# Reading a Minibinder Interface on Mouse Prolactin-8A8

The binder covers a patch of mouse Prolactin-8A8 formed by helices and neighbouring loops, with a mix of nonpolar, polar and charged side chains.

Target sequence: IPACMAEKSGCWNPRMETFDSAIRKAETLRTVSKQFYVELYHNQFSSGKFATLTSKLVRRDEIVFRAASHCHSTLTNPPNKGIQYITIEIPEYLKTLINYVGAWISPLFHLVIELSAMKDVPETILSKAKEIEENNRQILRDLRWIITEVYPTSKKKEIFPSWELLSFLKSSSRNSKFLAMFNLSHCLEYDTQFFLFHLRILKCRITGKDC

Starting binder, 68 residues: SQILIILAFMDILLNDDDDDPDDLAAILSYLREALRRYERSGDDSEEARRIIRTARRLIAKAERKMRQ

Co-folded model of the target and the binder:
Amino acid sequence: IPACMAEKSGCWNPRMETFDSAIRKAETLRTVSKQFYVELYHNQFSSGKFATLTSKLVRRDEIVFRAASHCHSTLTNPPNKGIQYITIEIPEYLKTLINYVGAWISPLFHLVIELSAMKDVPETILSKAKEIEENNRQILRDLRWIITEVYPTSKKKEIFPSWELLSFLKSSSRNSKFLAMFNLSHCLEYDTQFFLFHLRILKCRITGKDC
Amino acid sequence: SQILIILAFMDILLNDDDDDPDDLAAILSYLREALRRYERSGDDSEEARRIIRTARRLIAKAERKMRQ
Repeated sequence: IPACMAEKSGCWNPRMETFDSAIRKAETLRTVSKQFYVELYHNQFSSGKFATLTSKLVRRDEIVFRAASHCHSTLTNPPNKGIQYITIEIPEYLKTLINYVGAWISPLFHLVIELSAMKDVPETILSKAKEIEENNRQILRDLRWIITEVYPTSKKKEIFPSWELLSFLKSSSRNSKFLAMFNLSHCLEYDTQFFLFHLRILKCRITGKDC
Repeated sequence: SQILIILAFMDILLNDDDDDPDDLAAILSYLREALRRYERSGDDSEEARRIIRTARRLIAKAERKMRQ
């Protein structure tokens, strides 16, 4: 049962407030993820490795380039055509977004741990990673609350795909760590934009607001 | 396939001129286990054949680098 009756003066719909909170967090997540991406390309800590990796990927054949550009989040099968945004059932759409942001829980948790353990990591990089990890985790919490309140009888089967490069990130090798961070930063920058786009559509479909 | 994606990333690491011996050992261990698993499985799909070919190529490359 909704926490607030419609049409009472001064009463907020709890679903609307939670959606607005999730959207604000997703906007922050997109912004900081872009800043993290840019910082890795410009900070001496990582810029040499990133430039080398970029050069190598541009010169590789298309098959290797596509494999190296793979983002594990695509395994959640999000809508990718305009008609699918409308035709996908709302509980399924919400579950897909939960799995999508959930796919980042483990990679971001380990990113913070591994960066914290590296002696030469700049605070500007570490602080952004921490902010990204926190916002992603809070968005997942908000979405879980929304599905519980809006679809209380819906099965809550969460399947978070594993990130293929987790072992590379956790390796003692700096080359492996930077390859993992290269993939992570590119995928995260794209995924946070993609997620925000879909969250806004989902809010519109559920609440009728901000369409 | 997830394993083909991992193999592509290992190929990138093996083409790095700044090789870490720990990287080469870890890559070689993973490649040998992947090859053993697929050869034992009896899977003769095109994907399995591609995985076996790729793993063998990368093992040979890693072994050459370890000998230098």

All structures and binding outcomes here are computational estimates, and none has been measured. Each candidate makes swaps in the parent sequence, the best binder so far, and is compared with it.

## Candidate 1

The starting binder cannot be placed reliably on the target. What happens with I6H in helix 1 and D18H in the following loop?

Prediction: The pair is predicted to be harmful. Placement stays uncertain, so contacts offer no explanation.

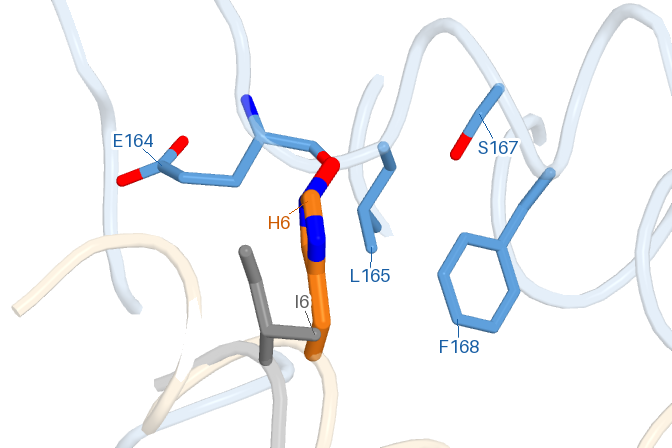
I6H is shown with target Glu164 and Phe168 (old side chain gray, new one orange, target residues blue). The close-ups each come from a single predicted structure, whose polar contacts are dashed; only those that persist from model to model count as bonds in the text.

## Candidate 2

Binder Asp16, in the loop, has no dependable contacts. Does lengthening it with D16E matter?

Prediction: This swap, which keeps the charge, is predicted to be harmless but no advance. The pose remains unresolved, and the parent sequence stands.

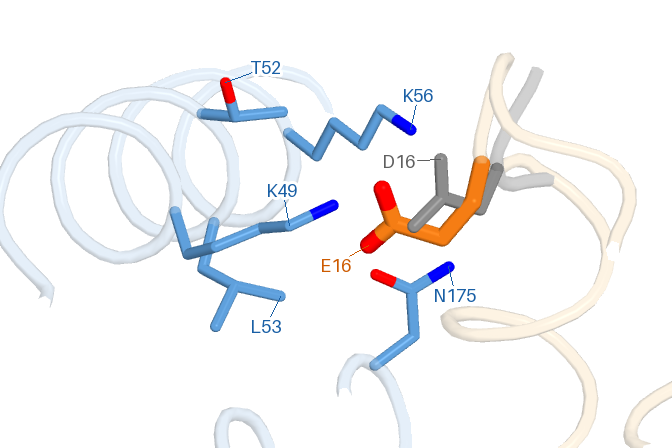
D16E appears with target Thr52, Leu53 and Asn175.

## Candidate 3

F9Y adds a hydroxyl to binder Phe9 in helix 1, whose partners are also uncertain. What follows?

Prediction: The computed effect is neutral. No reliable pose emerges, and Phe9 stays.

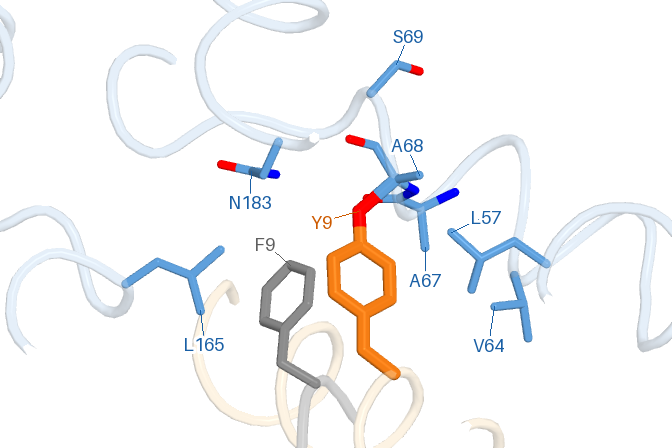
F9Y is drawn with target Leu57, Leu165 and Asn183.

## Candidate 4

Still without a settled pose, how does the binder respond to D16M in the loop and A26H in helix 2?

Prediction: Together they are predicted to be very helpful, and both are carried forward. A pose emerges in which Met16 rests against target Thr52, Leu53 and Asn175, while His26 has no consistent partner. Methionine plausibly suits this partly nonpolar patch better than aspartate or glutamate, though neither swap is tested alone.

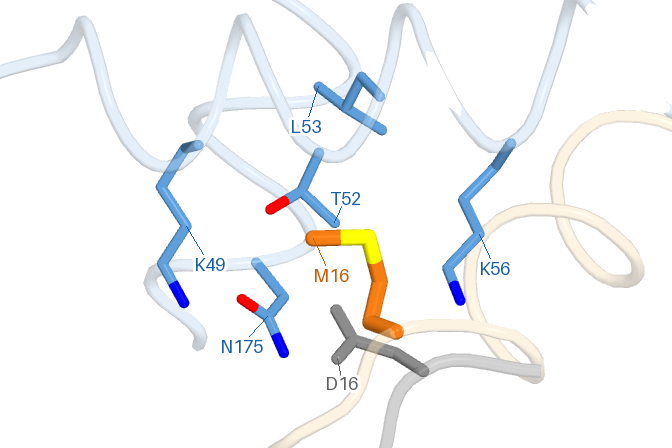
D16M is shown with target Thr52, Leu53 and Asn175.

## Candidate 5

Binder Asp19, in the loop, grazes target Asn175, and binder Arg50, in helix 3, grazes target Ile63. What do D19N and R50E do?

Prediction: They are predicted to be very harmful and are dropped. The binder loses its defined pose, which such faint contacts do not explain.

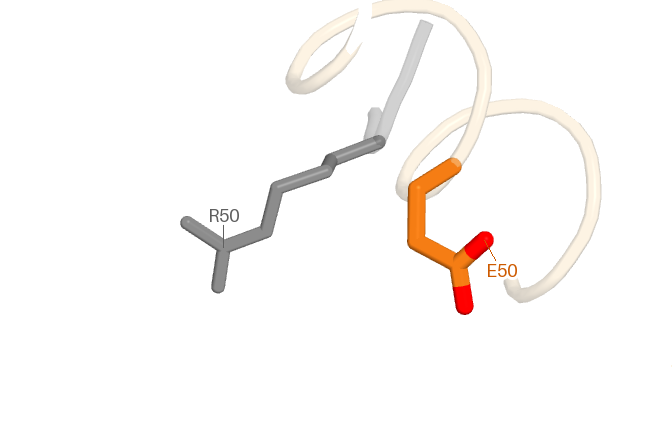
R50E is shown with the old binder laid onto the new pose and no target residue near enough to draw.

## Candidate 6

Binder Arg57 and Lys61, in helix 3, lie near the likewise positive target Arg60. How do R57Q and K61E fare?

Prediction: The modelled result is harmful, so the parent sequence stays. Neither new residue holds a target contact, and although some packing appears elsewhere, binder Phe9 leaves target Phe168 and binder Met16 leaves target Leu53. Such losses may outweigh any relief from repulsion.

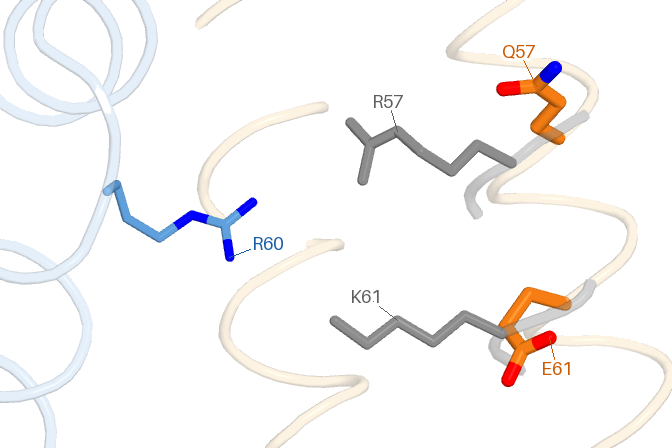
R57Q and K61E appear with target Arg60.

## Candidate 7

Binder Asn15, in helix 1, makes a backbone hydrogen bond with target Lys56. What does N15D bring?

Prediction: This swap is predicted to be helpful and joins the parent sequence. Asp15 lies against target Lys56 and forms a salt bridge with Arg60, so its negative charge probably complements this positive stretch.

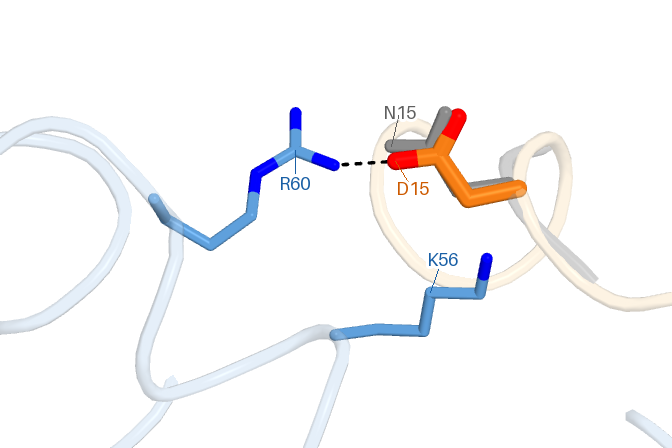
N15D is drawn with target Lys56 and Arg60.

## Candidate 8

Binder Ile5, in helix 1, sits against target His70 and Glu164. What comes of shortening it with I5V?

Prediction: The swap is predicted to be harmful, and the parent sequence is unchanged. Val5 keeps the same partners and binder Ile12 gains packing, so the contacts leave the decline unexplained.

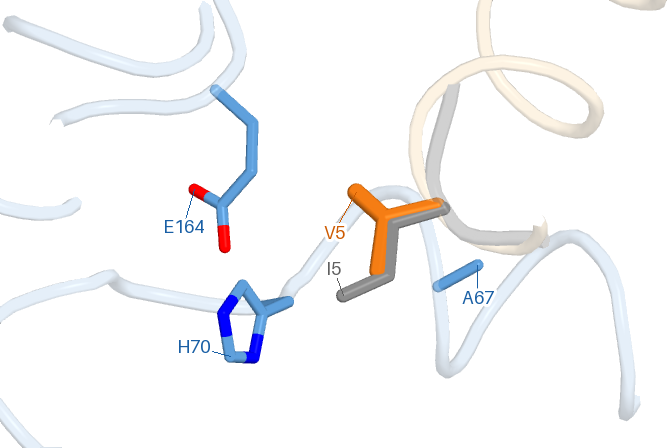
I5V appears with target Ala67, His70 and Glu164.

## Candidate 9

Binder Ile6 leans on target Phe168, while binder Asp23, in helix 2, touches and hydrogen-bonds to target Ser173. What is expected of I6L with D23T?

Prediction: The combination is expected to be harmful and is set aside. Thr23 preserves the Ser173 contacts, but Leu6 moves to target Glu164, and binder Met10 also loses Phe168. Poorer coverage of that ring may contribute.

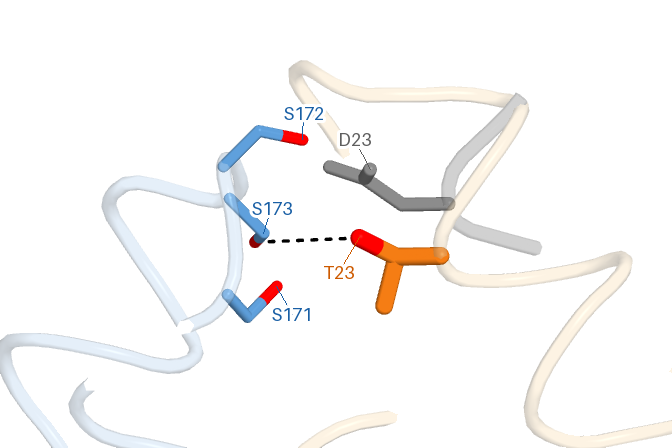
D23T is shown with target Ser171, Ser172 and Ser173.

## Candidate 10

In helix 1, binder Ile12 brushes target residues including Leu53 and Leu57, while binder Leu13 nestles against target Phe168, Asn175, Ser176 and Leu179. How do I12V and L13E compare?

Prediction: They are predicted to be harmful, and neither is kept. Val12 meets Leu57, and Glu13 hydrogen-bonds to target Ser173 and Ser176 but gives up Phe168 and Leu179. The polar bonds may not repay the lost hydrophobic packing.

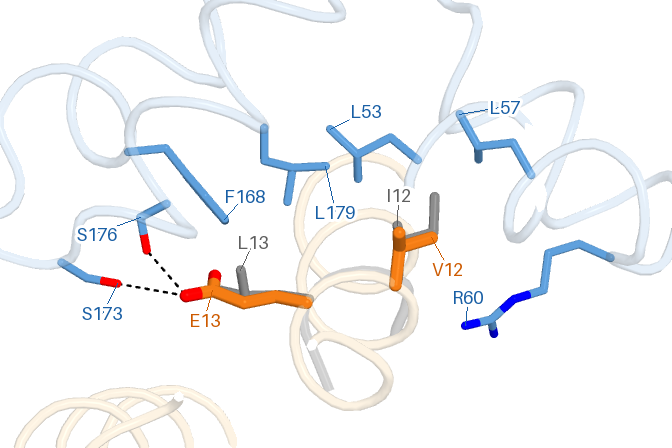
I12V and L13E appear with target Leu57, Phe168, Ser173, Ser176 and Leu179.

## Candidate 11

Binder Asp18 forms a salt bridge with target Lys49, and binder Arg50 skims target Ile63. What results from D18Y and R50M?

Prediction: A harmful effect is computed, so both are dropped. The binder adopts a different pose, with Tyr18 against target Ala51 and Met50 lacking a stable partner. Losing the salt bridge is one possible cause.

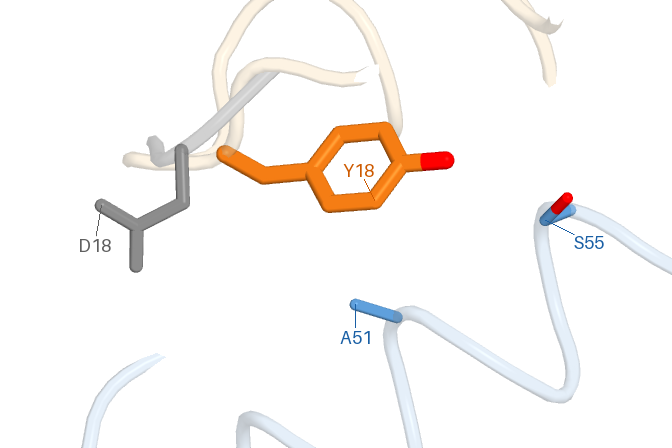
D18Y is drawn with target Ala51 and Ser55, the old binder overlaid on the new pose.

## Candidate 12

In helix 1, binder Gln2 touches target Glu164, and binder Ile5 touches target His70 and Glu164. What happens when Q2Y accompanies I5V?

Prediction: The pair is predicted to be helpful, and both enter the parent sequence. In a shifted pose, Tyr2 fits against target His70, Cys71, His72, Leu75 and Glu164, hydrogen-bonding to the Glu164 backbone. Val5 meets target Val64 and His70. Since I5V alone is unfavourable, the gain points to tyrosine, whose ring probably anchors this end of the helix.

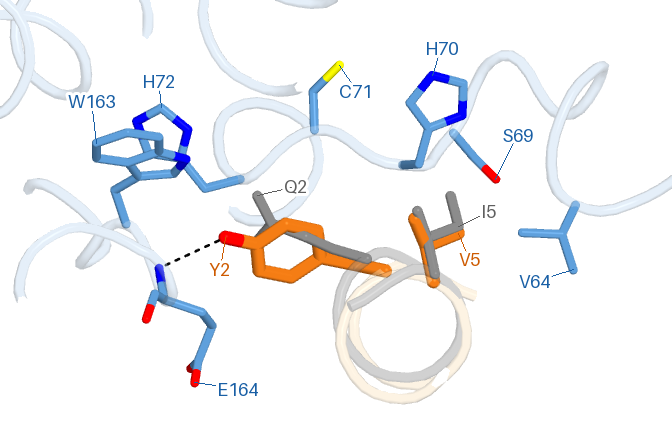
Q2Y and I5V appear with target Val64, His70, His72 and Glu164, the old binder overlaid on the new pose.

## Candidate 13

Binder Asp11, in helix 1, forms a salt bridge with target Arg60, and binder Asp18 now hydrogen-bonds to target Asn175. What do D11Q and D18L change?

Prediction: These swaps are predicted to be very harmful and are discarded. Gln11 touches Arg60 without pairing charges, and Leu18 only grazes target Ser173 and Ser176. Either lost polar interaction could matter.

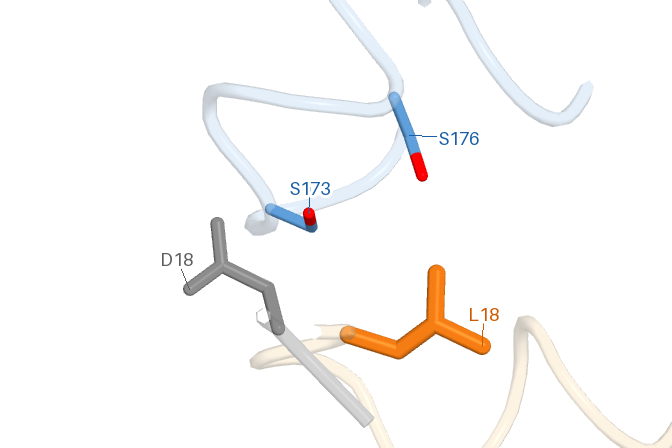
D18L is shown with target Ser173 and Ser176, the old binder overlaid on the new pose.

## Candidate 14

Binder Tyr2 spans the target's His70 region and Glu164, while binder Phe9 contacts target Leu57, Leu165, Leu179 and Asn183. How do Y2F and F9I fare?

Prediction: The modelled outcome is very harmful, and the parent sequence stays. Phe2 retains only Glu164, without the hydrogen bond. Ile9 touches target Ala68, Leu165, Phe168 and Leu179 but misses Leu57 and Asn183. This candidate cannot separate the two effects.

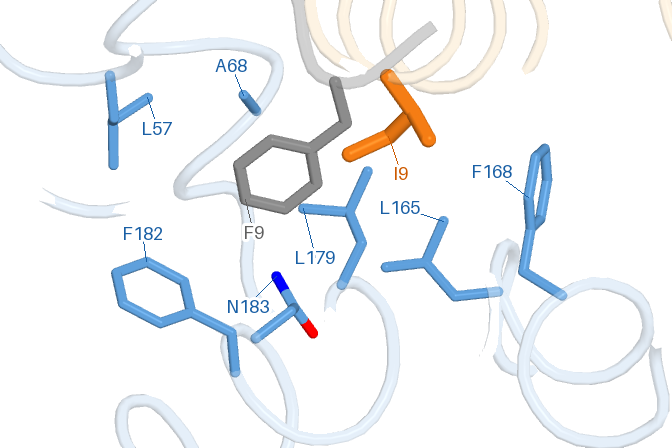
F9I is drawn with target Leu57, Leu165, Phe168 and Leu179.

## Candidate 15

Binder Tyr2 has both its ring contacts and its hydrogen bond to the target Glu164 backbone. What does Y2F do alone?

Prediction: Removing the hydroxyl is predicted to be very harmful, so tyrosine stays. Phe2 keeps only target His70, suggesting that the hydrogen bond holds the ring in place. This swap could account for the previous candidate's decline, leaving the effect of F9I unknown.

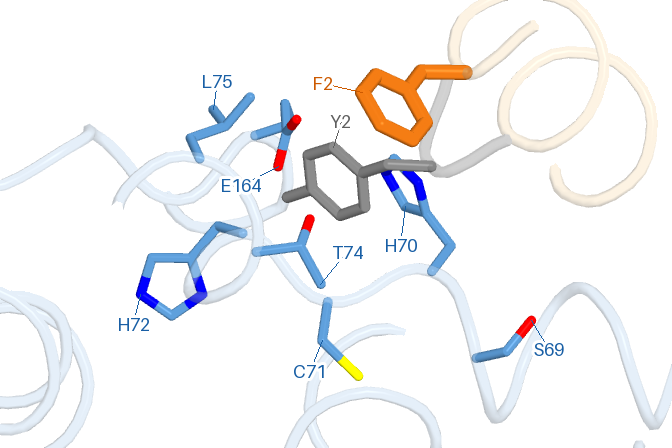
Y2F appears with target His70, His72, Leu75 and Glu164.

## What the target wants

Candidate 12 is the best overall, carrying Q2Y, I5V, N15D, D16M and A26H. It is predicted to be far better than the start, with a confidently modelled interface.

Final sequence: SYILVILAFMDILLDMDDDDPDDLAHILSYLREALRRYERSGDDSEEARRIIRTARRLIAKAERKMRQ

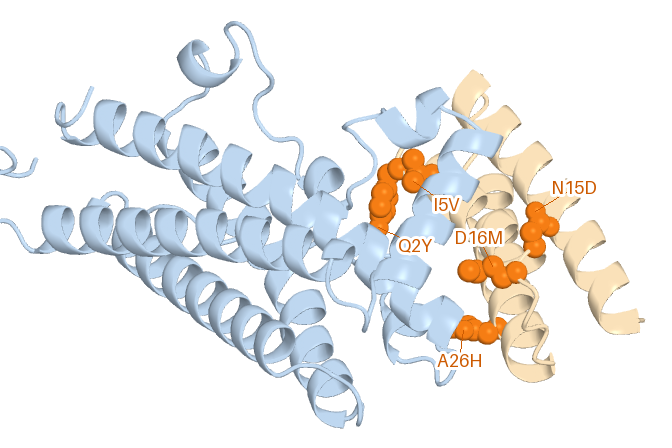
The final complex shows the target in pale blue and the binder in pale orange, with side chains that differ from the start as orange spheres.

The predictions favor an interface carried mainly by helix 1 and the following loop. The clearest preferences are tyrosine at binder position 2, offering both a ring and a hydrogen bond, and aspartate at position 15, which joins binder Asp11 in pairing with target Arg60.

Nonpolar side chains at binder positions 9, 10, 12, 13 and 16 cover target Leu53, Leu57, Leu165, Phe168 and Leu179. Polar binder residues complete the modelled site: Asp18, Asp23, His26 and Tyr30 hydrogen-bond to target Asn175, Ser173, Ser167 and Glu164, respectively, and binder Arg37 forms a salt bridge with that same glutamate.

The predictions argue against removing the binder's Tyr2 hydroxyl, or shortening Ile5 while position 2 is glutamine. With less certainty, because the swaps come in pairs, they also disfavor charging Leu13, neutralizing Asp11, and replacing Ile6, Asp18, Asp19 or the positive helix 3 residues Arg50, Arg57 and Lys61.